Nanobody designs against Chlamydiaceae endonuclease III

The target was endonuclease III from Chlamydiaceae, a DNA repair enzyme that removes oxidized pyrimidines. The site examined was a patch of loops and adjoining helical residues, with nonpolar side chains lying beside charged ones.

Target sequence: MKQYWEKFLAGFVLENKIHIKNFIISTLNEFFPNPKPSLTEWKTPFQLLVAILLSGNSTDKAVNSVTPKLFASAPDAQALSRLPLEELYLIILPCGLGKRKAEYLHNLSKILLEKYRGEPPASLELLTKLPGVGRKTASVFLGIIYDIPTFPVDTHILRLSQRWGISNKRSPSAAEKDLVLFFGNMNSPKLHLQLIYYARNYCPALYHDVNKCRICWHLSNSCKKNVKPLKK

Starting nanobody (VHH) sequence: EVQLVESGGGLVQAGGSLRLSCAASGFTYKVIARTWYRQAPGKEREWVAAIFSNGGTEYADSVKGRFTISRDNSKNTVYLQMNSLKPEDTAVYYCNVKEFNLIGRRFSYWGQGTQVTVSS

Predicted structure:
């Protein structure tokens, strides 16, 4: 008796999960058919990796304001490794944590020269061993440069995953597997950008208006009519 | 003008093997990746495997351990060795090239595709 109901509920939850996924994808494609990248002032994979590192604890506006001068002075790993640390710090000063980031960039450029002929390795594992490069930074880099279907989870995507019942995890790194499993073969760098833009424009952390958040509104009404949420 | 031609597809029984080839020509800018994608009927195109300019490789979890991507730079050709094939591997397989130009724009070029069908 109990095992029969558990099997029935598991099948019903799976069917509802597929419906929810399709609704999310369809809505994101409607709202953001061609999402634009936020970092615009880079020409090479090296420069992109540097720009993403700078974007930690900083605004996209601040990063885009410093990268033209930075890459004019240090277009590649060799040039960046030769740039005096104090001068590097002054160039990136508008970005948060500038002194720490200057040290990371200096050491990063040396490692790229010594181990990778001045180019970032196309490997999540190897990238995360670089100074100042965490899992999110490496995942964003690989997705933008190579279309590798990583799922870089930040606080925005974590919030969506919790509100939409995809994950009950409390940290971005813990939620990644739940999100990869949920989106499956639809996981893409495009999807990641769409989720970020949706979170910022329609599903904010503060002053969330469910009536203006089509996805949250739909999931709330679906739960009332047919089935409990996927999780919580 | 970049041109990509896939070959080596066909019908194979489950557990069998195929080797796909992608011959390429006409590169204008720096090639940073050679990639295989696949698309089953009614599904979105999915990333399968890539080989990068430095020789590194990456694979989708669903094919890791069964598929091997390789290249022959003298022939401008990339291969996908597919072993232990499953009916779920049935799809049109596309090769792809990613280039970067001098202003940092990424260009993506696609072949025509080659059909792989795995029967039970």
């Amino acid at each position: 008796m109990k095992q029969y109901w558990e099997k029935f509920l598991a099948g019903f939850v799976l069917e509802n999960k597929i419906h929810i996924k399709n609704f999310i994808i369809s809505t994101l494609n409607e709202f953001f058919p061609n999402p634009k990248p936020s970092l615009t002032e880079w020409k090479t994979p090296f420069q992109l990796l540097v720009a993403i590192l700078l974007s930690g604890n900083s605004t996209d506006k601040a990063v885009n304001s410093v990268t033209p001068k930075l890459f004019a002075s240090a277009p590649d790993a060799q040039a960046l490794s030769r740039l005096p640390l104090e001068e590097l710090y002054l160039i990136i000063l508008p970005c948060g944590l500038g002194k720490r980031k200057a040290e990371y960039l200096h050491n990063l450029s040396k490692i790229l020269l010594e181990k990778y002929r001045g180019e970032p390795p196309a490997s999540l594992e190897l990238l995360t061993k670089l100074p100042g490069v965490g899992r999110k930074t490496a995942s964003v880099f690989l997705g933008i440069i190579y279309d590798i279907p990583t799922f870089p989870v930040d606080t925005h995507i974590l919030r969506l995953s919790q509100r939409w019942g995809i994950s009950n995890k409390r940290s971005p790194s813990a939620a990644e597997k739940d999100l990869v499993l949920f989106f499956g073969n639809m996981n893409s760098p495009k999807l990641h950008l769409q989720l970020i833009y949706y979170a910022r424009n329609y599903c904010p952390a503060l002053y969330h208006d469910v009536n203006k958040c089509r996805i949250c509104w739909h999931l709330s009404n679906s739960c009332k009519k047919n089935v409990k949420p996927l999780k919580k | 003008e970049v041109q990509l031609v896939e070959s080596g597809g066909g019908l194979v029984q489950a557990g069998g093997s195929l080797r796909l080839s992608c011959a390429a020509s006409g590169f204008t800018y720096k090639v940073i990746a050679r990639t295989w994608y696949r698309q089953a009927p009614g599904k979105e195109r999915e990333w399968v495997a890539a080989i990068f300019s430095n020789g590194g490789t990456e694979y989708a979890d669903s094919v890791k351990g069964r598929f091997t991507i390789s290249r022959d730079n003298s022939k401008n050709t990339v291969y996908l060795q597919m072993n232990s094939l499953k009916p779920e591997d049935t799809a049109v397989y596309y090769c792809n090239v990613k280039e970067f130009n001098l202003i940092g724009r990424r260009f993506s070029y696609w072949g025509q595709g080659t059909q792989v069908t795995v029967s039970s």

Residues are numbered sequentially along each chain, not by an antibody scheme. All structures and outcomes were computed with a structural model and remain unverified predictions. Each design was made by editing the reference, the best binder up to that point, and was compared with it. The first reference was the starting nanobody, which the model could not place reliably on the target.

The edit G104→E, in CDR3, was predicted to be deleterious and was discarded. It replaced a flexible glycine with an acidic residue, but neither version had a dependable binding orientation, so contacts could not explain the result.

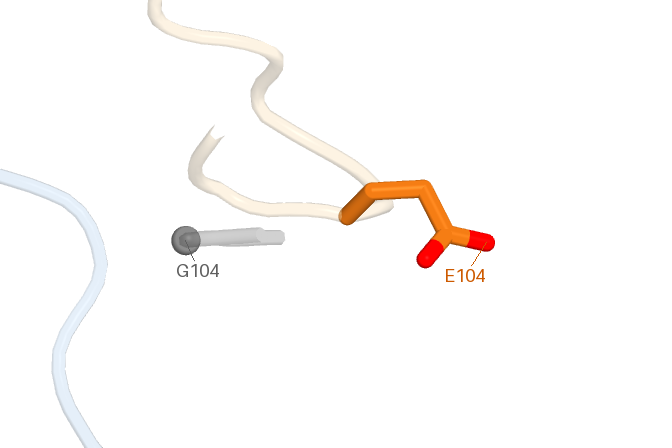
G104→E with the old binder laid onto the new pose; close-ups show old side chains in gray, new ones in orange and target residues in blue, though none is near enough here. Dashes in these pictures mark polar contacts in a single prediction; the text goes by what most predictions agree on, which may be fewer bonds.

Combining K98→W and I103→G in CDR3 made the nanobody less likely to bind, by the model, and the reference stood. The pair exchanged a positive charge for a bulky ring and removed a branched side chain. Placement remained uncertain, and neither edit could be singled out.

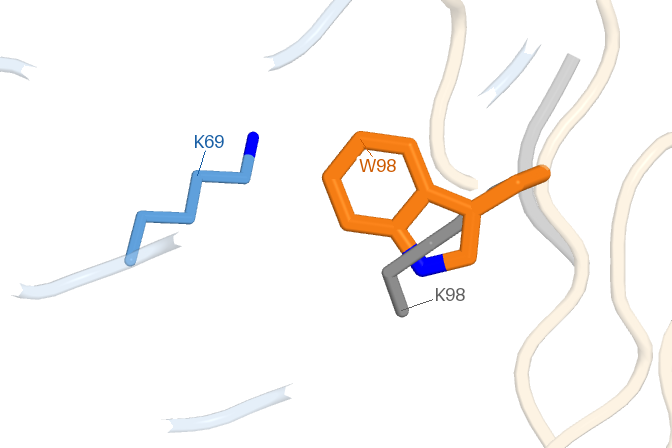
K98→W near target K69, with the old binder laid onto the new pose.

S108→N, also in CDR3, gave a predicted gain, and this design became the reference. The nanobody now adopted a defined position, with its F52 against target A122, Y146 and I148 and its F100 against target P45. N108 itself made no consistent contact with the target, so any effect was presumably indirect.

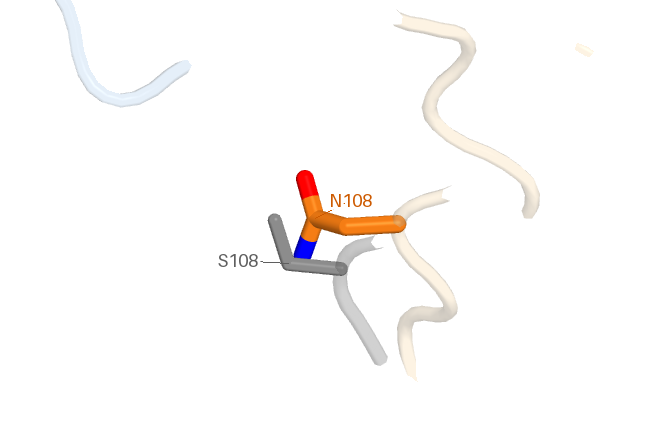
S108→N, with no target residue near enough to be drawn.

In CDR2, N54→D was predicted to be neutral and was not retained. N54 had no persistent partner, whereas D54 grazed target A122. Binder R106 also acquired a salt bridge to target D147, but these additions brought no evident advantage.

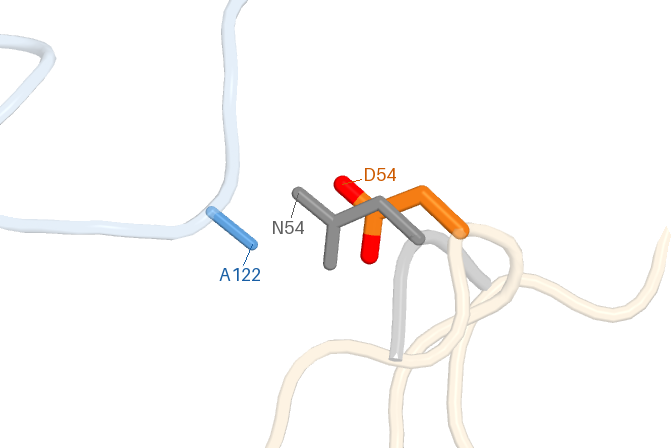
N54→D beside target A122.

The design carrying K30→R, F52→A, N54→K and F100→L showed a large predicted loss and was rejected. It could no longer be placed reliably. In the reference, K30 formed a salt bridge with target E119, N54 had no regular contact, and both phenylalanines lay on nonpolar target residues. Removing the two rings plausibly cost hydrophobic packing, although the four edits were not separated.

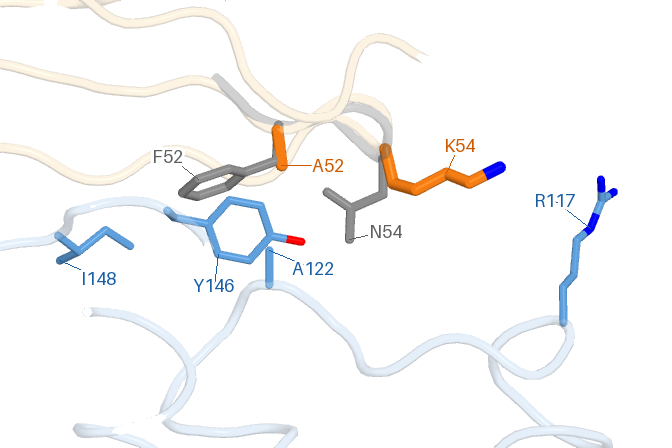
F52→A and N54→K laid onto the earlier design's pose, with target R117, A122, Y146 and I148.

Together, N54→D, G56→N, I103→D and R106→K were predicted to stabilize the complex greatly, and all four entered the reference. In CDR2, two positions that had lacked steady contacts now engaged target A122: D54 hydrogen-bonded to its backbone and N56 rested against it. D103, like the isoleucine before it, only brushed target K43. R106 had hydrogen-bonded to the backbones of target I144 and I145; K106 kept the first bond and formed a salt bridge with target D147.

Elsewhere, binder I32, E44 and F100 gained packing against target I145, N185 and T44, respectively, while binder Y37 lost its hydrogen bond to target D147. Closer seating of CDR2 may have contributed to the gain. No single edit could be credited, however, and N54→D alone had been neutral even with a salt bridge from position 106.

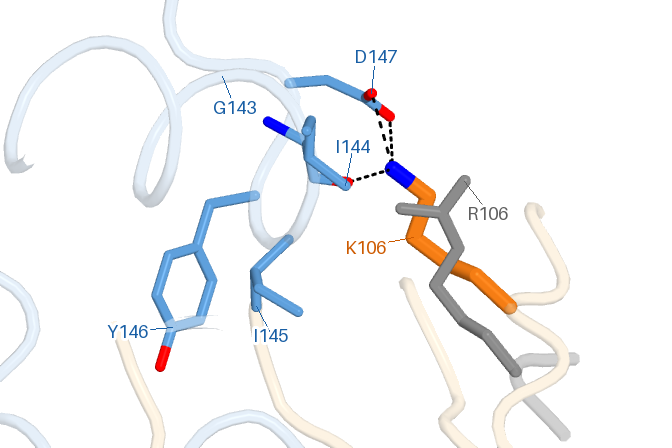
R106→K with target G143, I144, I145, Y146 and D147.

With F52→Y, D54→G, F100→Q and N101→D, the nanobody was far less likely to bind, by the model, and the edits were dropped. No well-defined complex remained. F100 had covered target W42, T44, P45 and I145, a largely nonpolar surface probably ill suited to glutamine. The other edits added a hydroxyl to the packed ring at 52, removed the side chain bonded to target A122, and placed a charge at 101, which had only skimmed target K43. Any of these could have contributed.

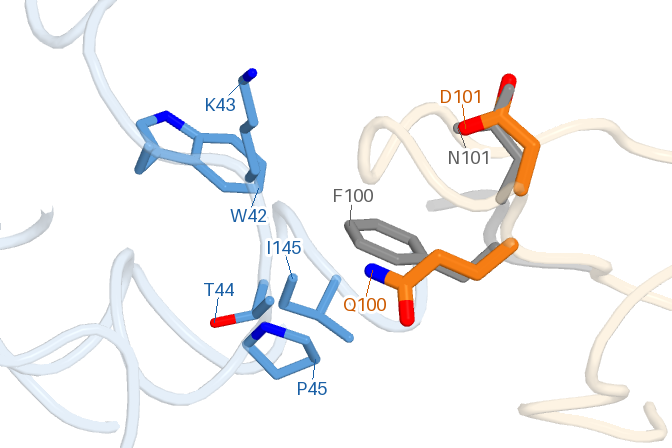
F100→Q and N101→D laid onto the earlier design's pose, with target W42, K43, T44, P45 and I145.

Pairing F52→L with D103→W was predicted to be strongly deleterious, leaving the reference unchanged. The binding orientation became uncertain. Leucine is hydrophobic, but its shorter, branched shape may not span target A122, Y146 and I148 as F52 did. Alternatively, tryptophan may have fitted poorly where D103 lightly touched target K43.

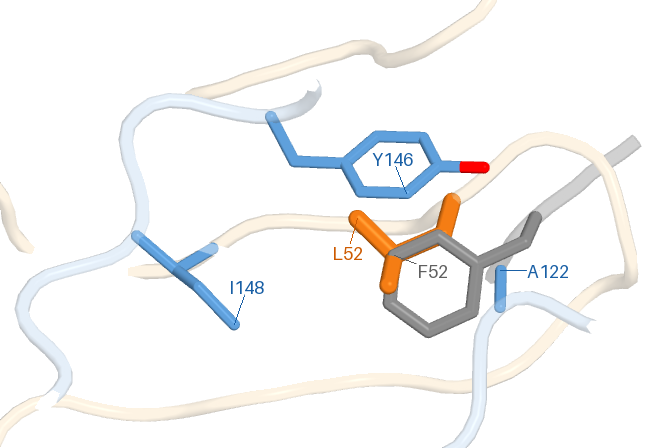
F52→L with target A122, Y146 and I148.

The single edit N56→D produced a large predicted loss and was not kept. N56 had leaned on target A122, and with aspartate the model found no reliable arrangement. Because the two side chains are nearly equal in size, the likely cause was chemical: a negative charge beside a nonpolar residue and close to binder D54, or loss of the amide's hydrogen-bond donor.

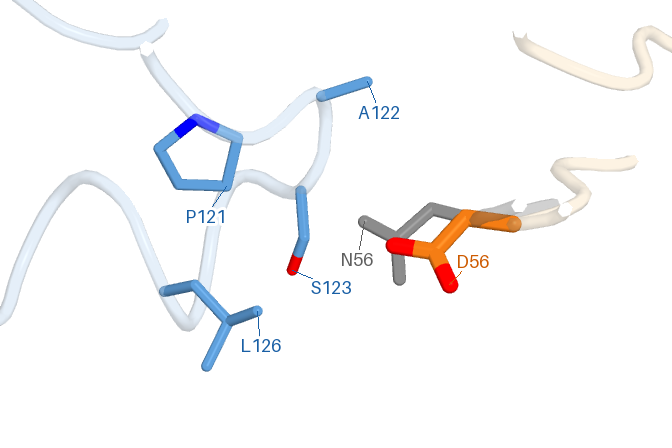
N56→D with target P121, A122, S123 and L126.

In CDR1, I32→V was predicted to destabilize the complex markedly and was set aside. I32 had reached both I145 and Y146 of the target, whereas valine, one carbon smaller, reached only Y146. Binder F100 also lost its packing with target T44 and P45, as did binder E44 with target N185. This suggested that the full length of isoleucine helped seat the wider interface.

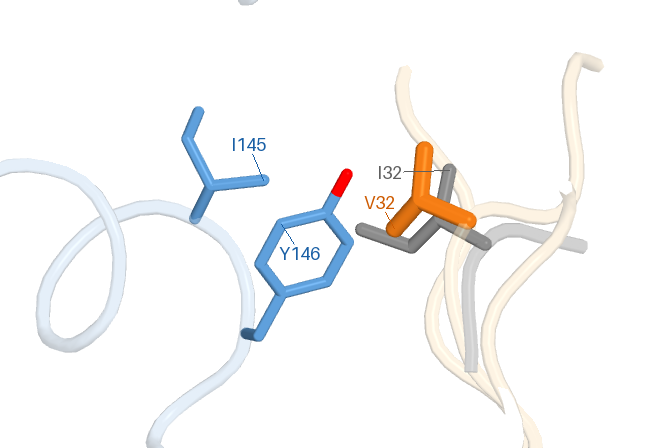
I32→V with target I145 and Y146.

A design combining N56→S and G104→E was much less likely to bind, by the model, and was discarded. Serine made only glancing contact with target A122, where asparagine had packed. The backbone of G104 had hydrogen-bonded to that of target K43, but E104 held no lasting contact, and binder I32 and F100 both lost their packing against target I145. Glycine may permit a loop shape that glutamate disfavors, consistent with the earlier loss from G104→E alone, though serine may also have mattered.

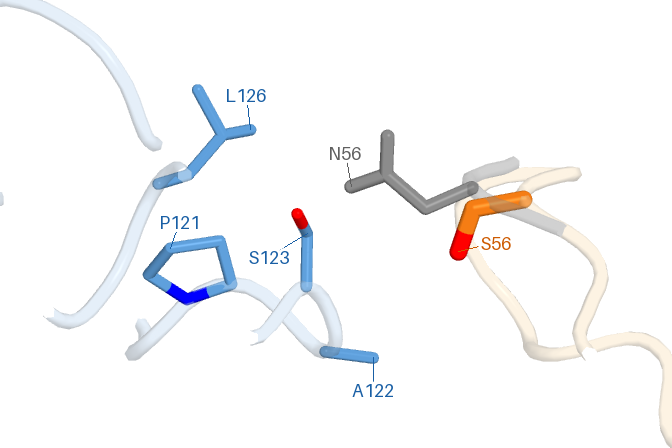
N56→S with target P121, A122, S123 and L126.

The set I32→K, F100→Y, L102→Q and G104→V brought a large predicted loss and was rejected. The nanobody had no dependable position. Lysine put a charge where I32 had met target I145 and Y146, tyrosine added a hydroxyl to a packed ring, and valine restricted the backbone that had bonded to target K43. L102 had only grazed that lysine. The individual effects could not be resolved.

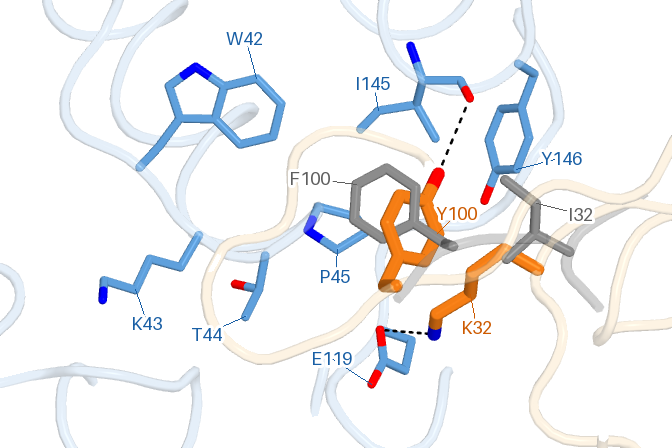
F100→Y and I32→K with target W42, K43, T44, P45, E119, I145 and Y146.

Introducing N56→D, E58→D, L102→S and D103→G was predicted to be strongly deleterious, and the reference was retained. Position 56 exchanged its packing against target A122 for faint contacts with target S123 and L126, and binder D54 lost its hydrogen bond to the target backbone. Contacts at 58, 102 and 103 were marginal before and after. Disruption of CDR2 by N56→D was a reasonable explanation, since that edit alone had caused a large loss.

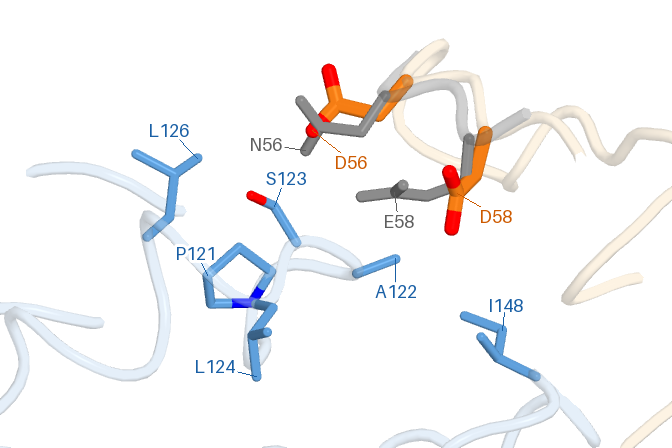
N56→D and E58→D with target P121, A122, S123, L124, L126 and I148.

A33→G with D103→Y was predicted to destabilize the complex and was not carried forward. Glycine gave up alanine's light contact with target Y146, while tyrosine, like aspartate, merely brushed target K43. Binder E44 no longer lay against target N185. Added flexibility next to I32, or loss of a negative charge near the target lysine, might account for the result.

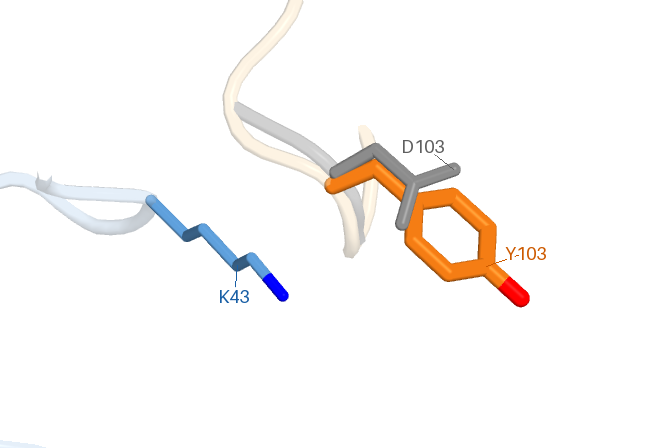
D103→Y beside target K43.

The CDR2 pair F52→M and E58→D was predicted to be beneficial, and this design became the reference. Methionine preserved the packing against target A122, Y146 and I148, perhaps because its long, flexible chain adapted to that surface. E58 had lightly touched target S123, L124 and I148, and the shorter D58 grazed only I148. Neither edit added a partner, so the contacts did not explain the gain or show which was responsible.

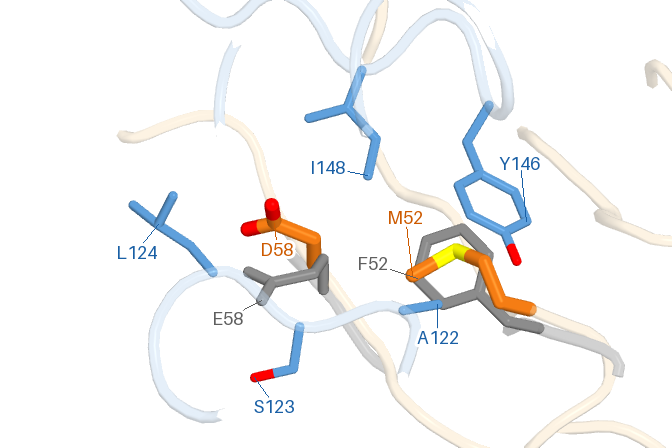
F52→M and E58→D with target A122, S123, L124, Y146 and I148.

This last design was the best overall. It carried F52→M, N54→D, G56→N, E58→D, I103→D, R106→K and S108→N, had a confidently predicted interface, and was far more likely to bind than the starting nanobody, by the model.

Final sequence: EVQLVESGGGLVQAGGSLRLSCAASGFTYKVIARTWYRQAPGKEREWVAAIMSDGNTDYADSVKGRFTISRDNSKNTVYLQMNSLKPEDTAVYYCNVKEFNLDGRKFNYWGQGTQVTVSS

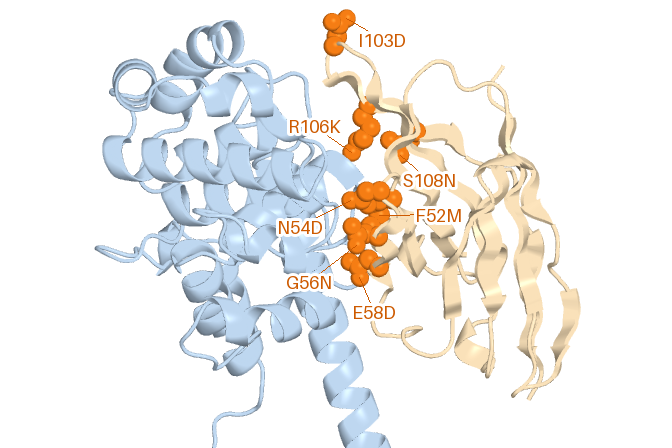
The final complex, with the target in pale blue, the binder in pale orange and side chains that differ from the start as orange spheres.

Against this target, the predictions favored hydrophobic side chains of sufficient reach: isoleucine at binder position 32 for target I145 and Y146, methionine or phenylalanine at 52 for target A122, Y146 and I148, and phenylalanine at 100 for target W42, T44, P45 and I145. The binder's framework extended the interface, with W47 against target I148 and P149 and E44 against target N185 and M186. Around this core, the favored design held target A122 with aspartate at 54 and uncharged asparagine at 56, paired lysines at 98 and 106 with target D147, and bonded to the target backbone through G104 and K106. Asparagine was preferred to serine at 108 despite having no steady contact.

The clearest things to avoid, each tested alone, were shortening I32 to valine and placing aspartate at 56 or glutamate at 104. Combined edits also argued, less directly, against replacing F100 or using alanine, leucine or tyrosine at 52. Even seemingly conservative edits at packed positions could carry a large predicted cost.